Variants of a minibinder against a DUF3768 domain-containing protein

The target, a DUF3768 domain-containing protein from Alphaproteobacteria, or possibly one domain of it: MISETLTRAEQIARLNDRARQGLDRTALVNFTRACLAEFCSDDTPSGLLAQAEMMKAMRQHAFVNDAHGERDFGQMTFHDTPVWFKIDYYDIDLEYGSEDPADASITRRVITIMLPSDY

The starting binder, 71 residues long: RRRLRVFGDYSSVWEPNPDDPDGDEYRVFFVDPDGGPDDYIEIVISRSEFDILIERPAEMFPVVRERLAAA

Backbone model:
């Protein structure tokens, strides 16, 4: 019988899921220069459509349970090219790392969408 | 402001609009990959526009593109 007990890692992972899915009003999403350069070939100066499509893919990403259980790093394929994302935990002012990533009231999540070469 | 961070490490940033007390808007900064550090574009979109853009880009992309051309 499996009891539903939330480990600290799972508490953090659920907050990361909310941020990844666009449900965290304080989260910030960044794209690296290399990632945008890879897909910035359409009519827009910044590859806005490609960015929206990558965020859609990230919202839909399905984790197979990883060893650390925080769901803070994912690997996707976008237009046959690997695209990775990671979630970092900062204090509200984005100055230092968060004192408690499981406490959303003192944590601001920063998601970076990147190519493997940026990692 | 966080503009220096965008120029230093990243080409675009999607964040809640700090000027919206209801938290219903996003502010997006883009750095032109062919331009210098002062060549950026800033637009504001609503949360509903953001959600539609992500889920159904064909419906929303023309609206956002018009804003970029005007900026």

The site combines a strand, target L28 to F31, with a helical surface that includes target L48, L49, A52 and M55. The binder's first strand pairs with the target strand, while its helices lean against the helical surface. All structures and shifts in binding here come from computation, not experiment. Each mutant is compared with the working design, the best so far.

What does W14Q+Y26H+P57I do? Binder W14 pairs its backbone with target V29, lies against target F31, L48 and M55, and hydrogen-bonds to target Q51. Binder Y26 and P57 only graze target G22 and L49, respectively.

Prediction: Computed binding drops sharply, and no reliable pose emerges. Losing the large indole ring is a likely cause, though the changes are not separated.

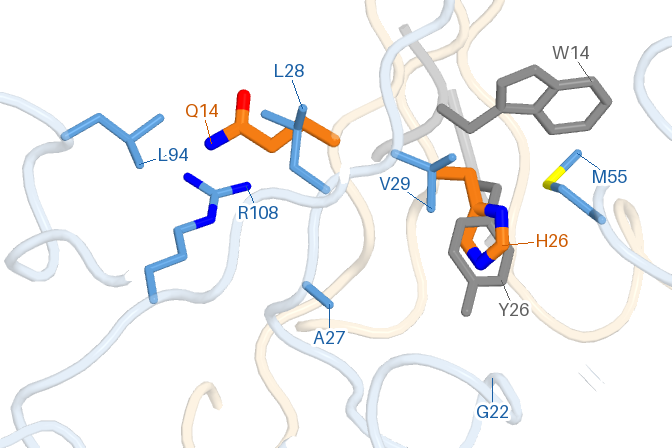
W14Q and Y26H on the earlier pose near target G22, V29 and M55, with old side chains gray, new ones orange and target residues blue. Dashes in these pictures mark polar contacts in a single prediction; the text goes by what most predictions agree on, which may be fewer bonds.

How does S11D fare? This binder loop serine shares a backbone hydrogen bond with target F31 and touches target R33 and L36.

Prediction: Computed binding holds level, and S11 stays. Aspartate keeps the backbone bond and the R33 contact, which may be what matters here.

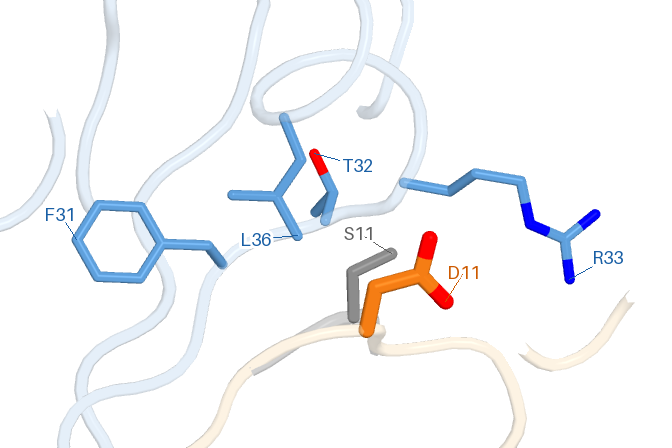
S11D beside target F31, R33 and L36.

What about S12D+E15K+E55R? In the binder's first strand, S12 hydrogen-bonds to target Q51 and the target F31 backbone, and E15 touches target L28. In its first helix, the E55 backbone bonds to target K56.

Prediction: The mutant is far inferior by the score and cannot be placed with confidence. A partly buried aspartate, or an arginine near the target's lysine, could be responsible.

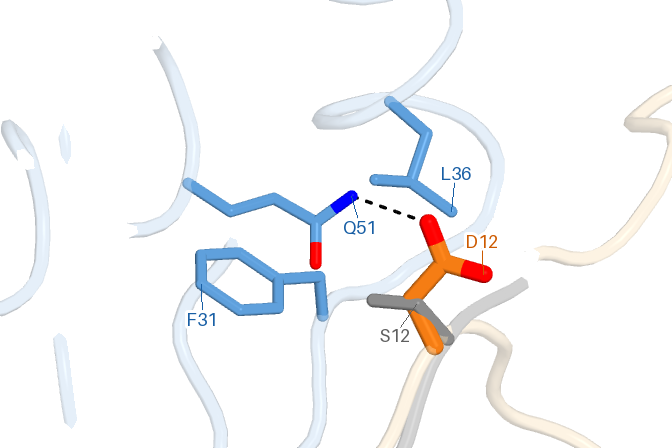
S12D near target F31, L36 and Q51.

And S12W alone, at the serine that bonds to target F31 and Q51?

Prediction: Computed binding goes down, with the pose uncertain. Tryptophan probably crowds the paired strands.

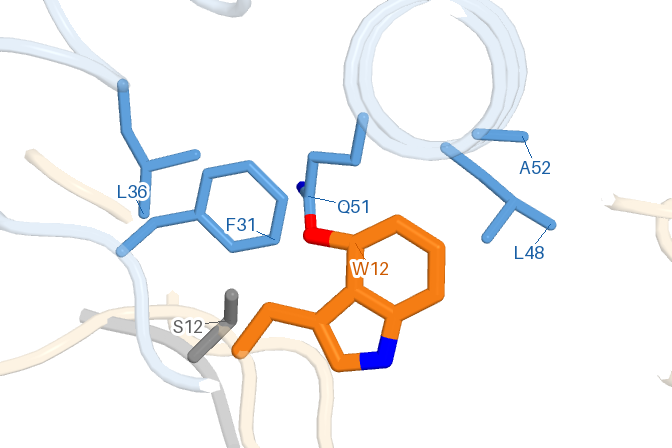
S12W among target F31, L36, L48 and Q51.

What follows from W14F+F30L+E55D? Binder W14 contacts target V29, F31, L48, Q51 and M55. Binder F30, in the second strand, meets target S46, L48 and Q51, and binder E55 bonds to target K56.

Prediction: This mutant is inferior by the score and has no dependable pose. Phenylalanine lacks tryptophan's reach and hydrogen-bond donor, which is one possible explanation.

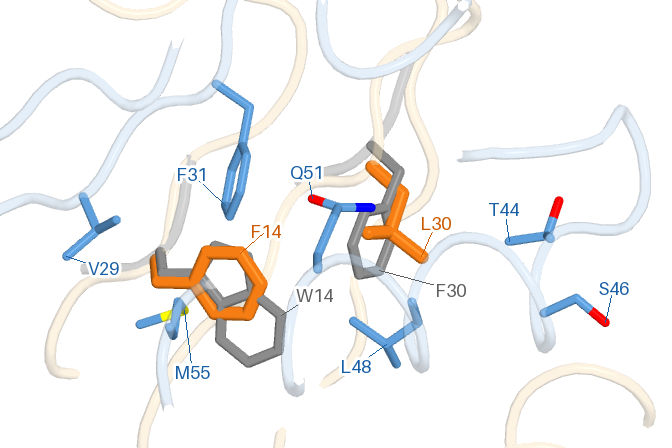
W14F and F30L with target F31, L48, Q51 and M55.

Does F7Y matter? It adds a hydroxyl to a binder loop residue with no consistent hold on the target.

Prediction: The score is about the same, and F7 remains. Tyrosine finds no lasting partner either.

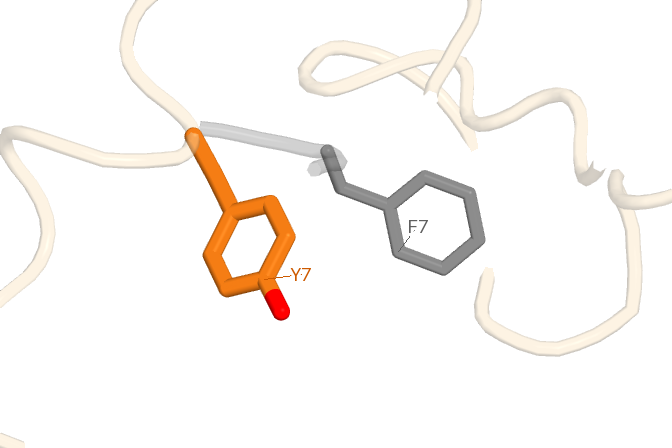
F7Y, with the old binder laid onto the new pose and no target residue close enough to draw.

What does E55D do by itself, where the binder backbone bonds to target K56?

Prediction: Computed binding is essentially unchanged, so E55 stays. The bond persists, presumably because it does not depend on side-chain length, and binder V6 picks up target V110.

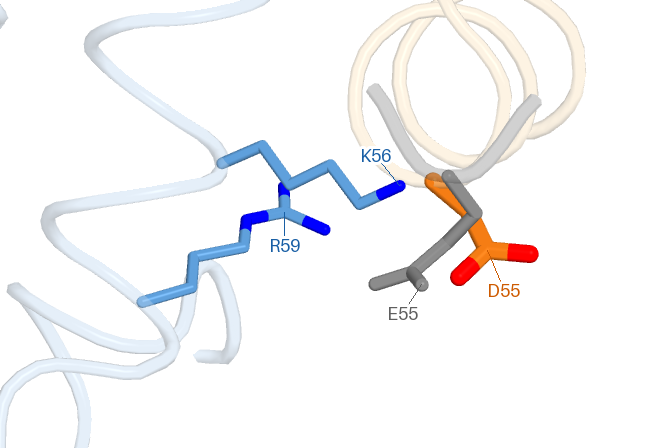
E55D near target K56 and R59.

Where does D22R+L53Y+I54F land? Binder loop residue D22 brushes target R25. In the binder's first helix, L53 touches target A52, and I54 rests against target A52, M55, K56 and R59.

Prediction: Computed binding falls steeply, leaving no trustworthy pose. The aromatic rings may be too bulky between the helices, though a new positive charge near target R25 could also contribute.

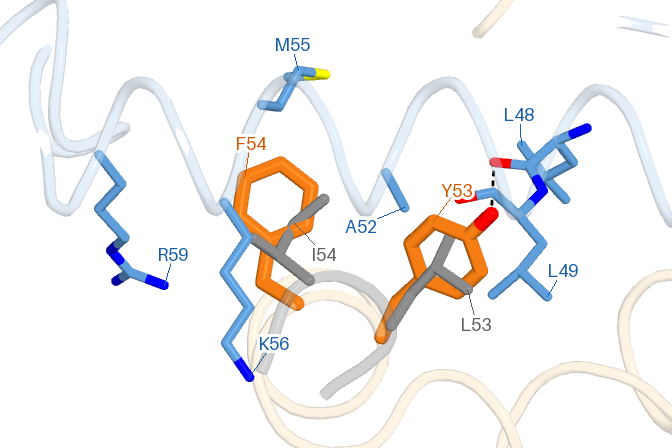
L53Y and I54F facing target L49, A52, M55 and K56.

What if F30P puts proline in the second strand, replacing the ring that meets target S46, L48 and Q51?

Prediction: It roughly ties with the working design and is not adopted. Proline touches target T44 and L48, and binder L68 also reaches target T44, so the ring seems dispensable.

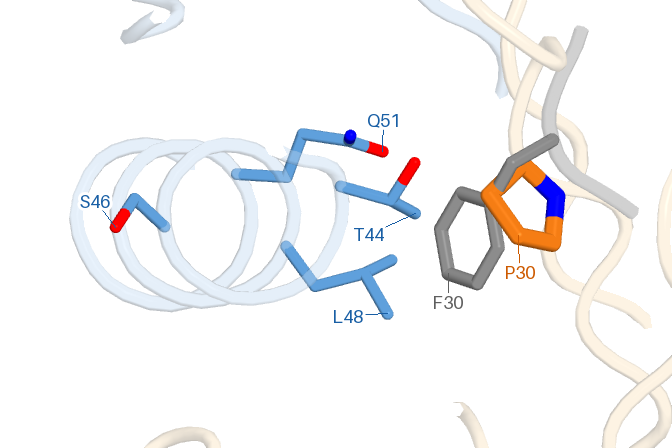
F30P beside target T44, S46, L48 and Q51.

How about L4F+D9P+F30L? Binder loop residues L4 and D9 have no regular target partners, while F30 lies against target S46, L48 and Q51.

Prediction: Computed binding goes up, and this becomes the working design. Binder F4 stays free, P9 grazes target R33, and L30 holds target L48. Binder P33 and L68 gain contacts with target R33 and T44, respectively. A stiffer loop or a better-fitting leucine might explain it.

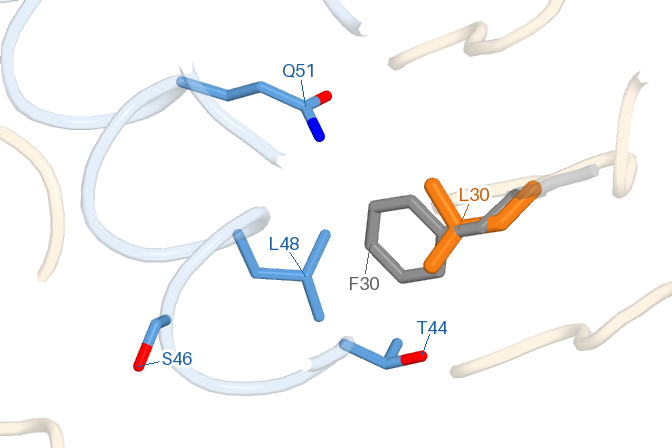
F30L beside target T44, S46, L48 and Q51.

What happens with D24P, at a binder loop aspartate that forms a salt bridge with target R25?

Prediction: The mutant is inferior by the score. Proline makes no stable contact, and binder P16 loses target T26. The cost may come from a reshaped loop, the missing charge, or both.

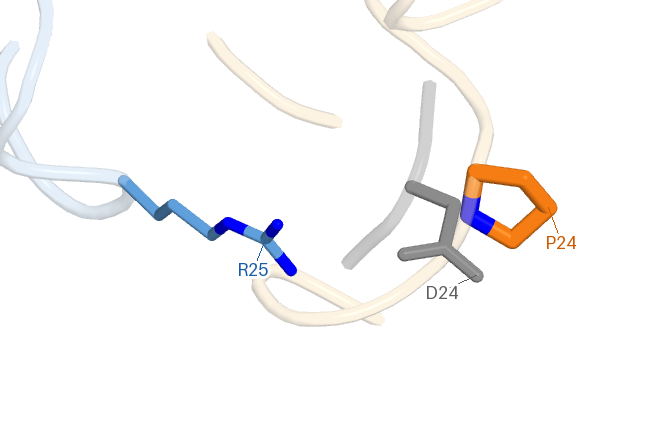
D24P near target R25.

What does L68I do in the binder's second helix, where leucine touches target T44, P45 and L48?

Prediction: It is superior by the score and is carried forward. Isoleucine keeps target T44 and P45. Binder Y26 gains a hydrogen bond to target R59, and binder I45 and F50 meet target L48 and A52, respectively. Binder E15 loses a salt bridge to target R108, while binder P33 and I54 part from target R33 and M55. The branched side chain may let the whole interface settle differently.

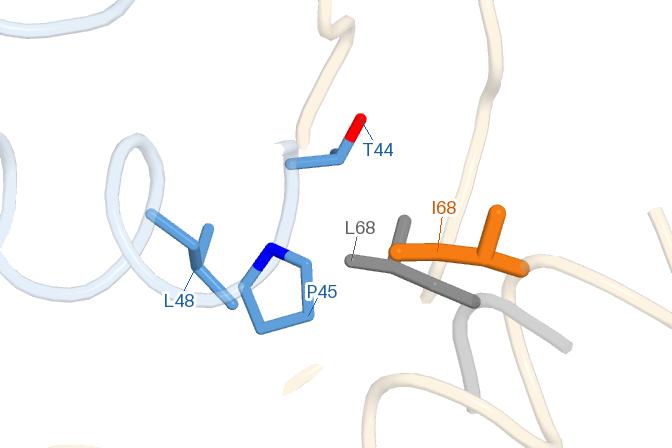
L68I against target T44, P45 and L48.

What if F4L restores the starting leucine, at a loop position without a regular target partner?

Prediction: Computed binding hardly moves, and F4 is retained. Leucine finds no partner either. Binder I54 gains target E53, while binder L30, R47 and I68 lose target L48, R25 and P45, respectively. The earlier gain therefore probably owes more to D9P or F30L than to L4F.

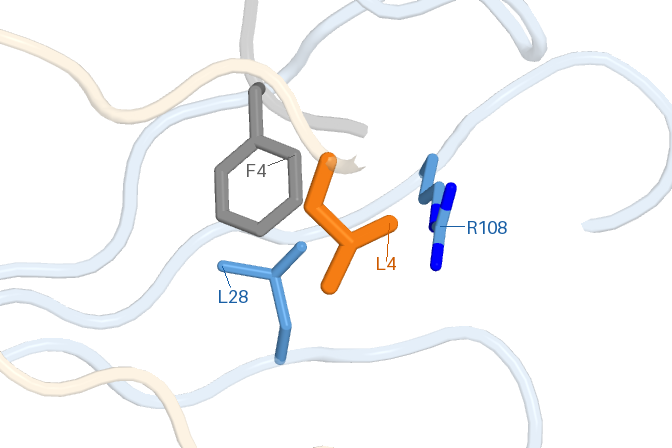
F4L near target L28 and R108, with the old binder laid onto the new pose.

How does L53K fare, given that this first-helix leucine now rests on target L49?

Prediction: Computed binding goes far down, and the pose becomes unreliable. A charged side chain probably suits this hydrophobic patch poorly.

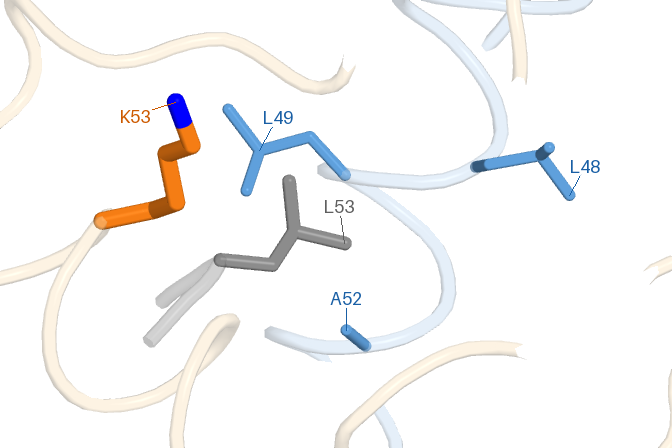
L53K facing target L48, L49 and A52.

And P33W? This binder loop proline touches target L36 and A37, and its backbone bonds to target R33.

Prediction: The score shows no real difference, so P33 stays. Tryptophan lies against target R33, and binder Y10 gains target N30, T32 and T112. Binder S12 and P16 lose target L36 and T26, and the salt bridge from binder D24 to target R25 goes. Gains and losses may cancel.

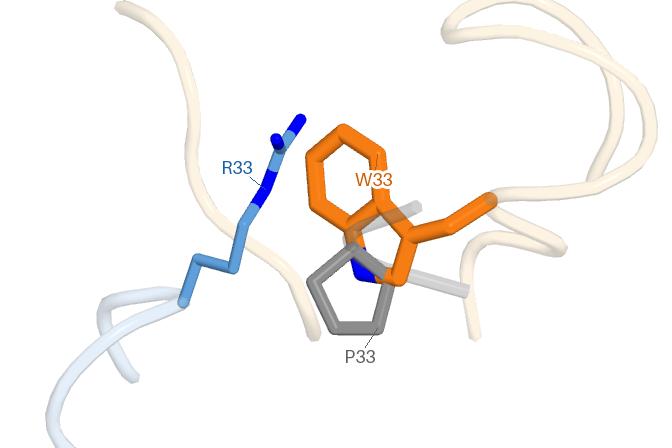
P33W beside target R33, with the old binder laid onto the new pose.

What comes of V31P, at a second-strand valine that only skims target L36?

Prediction: Computed binding rises, and the change joins the working design. Proline makes fuller contact with target L36 and may also fix the backbone in a suitable shape.

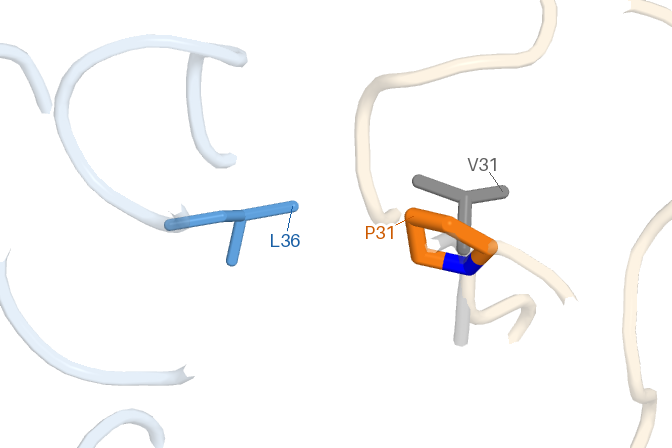
V31P next to target L36.

What about I68W, where the binder's isoleucine meets target T44 and P45?

Prediction: By the score, it is greatly inferior. Tryptophan touches the same residues, and binder Y26 loses target M55. Extra bulk may shift the binder, but the contacts do not explain so large a fall.

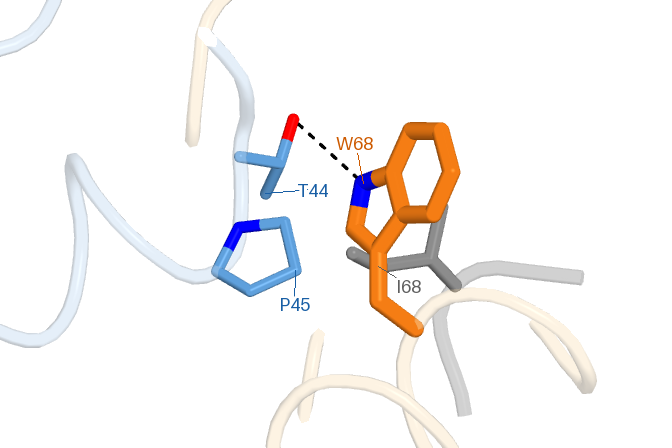
I68W against target T44 and P45.

What does G23Q do to a binder loop glycine in slight contact with target R25?

Prediction: Computed binding goes down markedly. Glutamine has no lasting partner, binder D22 loses its backbone bond to target R25, and binder I45 leaves target L48. The loop may need a conformation that glycine adopts most easily.

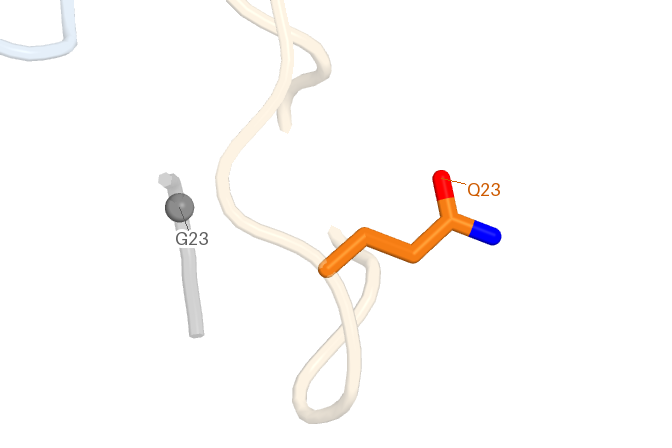
G23Q, with the old binder laid onto the new pose and no target residue within drawing range.

The best design in the series is L4F+D9P+F30L+V31P+L68I: RRRFRVFGPYSSVWEPNPDDPDGDEYRVFLPDPDGGPDDYIEIVISRSEFDILIERPAEMFPVVRERIAAA

Its computed binding is far above that of the start, and its interface is modelled with confidence.

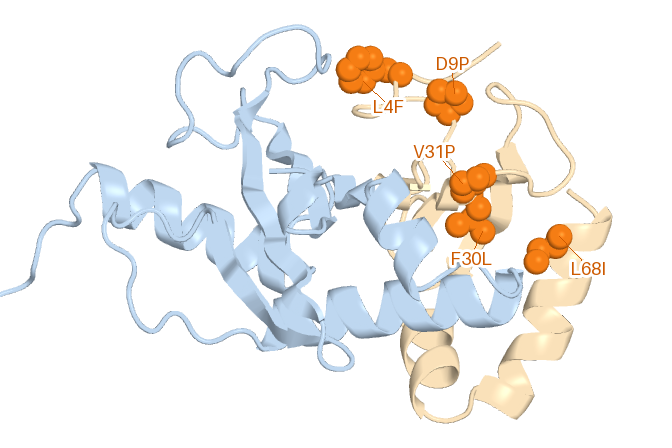
The whole final complex, with the target pale blue, the binder pale orange and side chains that differ from the start as orange spheres.

What, then, does this target want? The predictions favor a binder strand paired with target V29 and F31, carrying a small serine at 12 and tryptophan at 14, both hydrogen-bonded to target Q51. Over the target helix bearing L49, A52 and M55, they favor a hydrophobic face, with aliphatic L53 and I54 alongside binder F50 and F61. Compact nonpolar side chains suit the adjoining surface: binder L30 by target L48, P31 on target L36, and I68 on target T44 and P45. Near target R25, they favor keeping binder G23 and D24.

Binder positions 4, 7, 11, 33 and 55 tolerate the single changes tried. The predictions argue against tryptophan at 12 or 68, lysine at 53, glutamine at 23 and proline at 24. Replacing W14, or putting aromatic rings at 53 and 54, also looks unfavorable, though that evidence comes only from combined changes.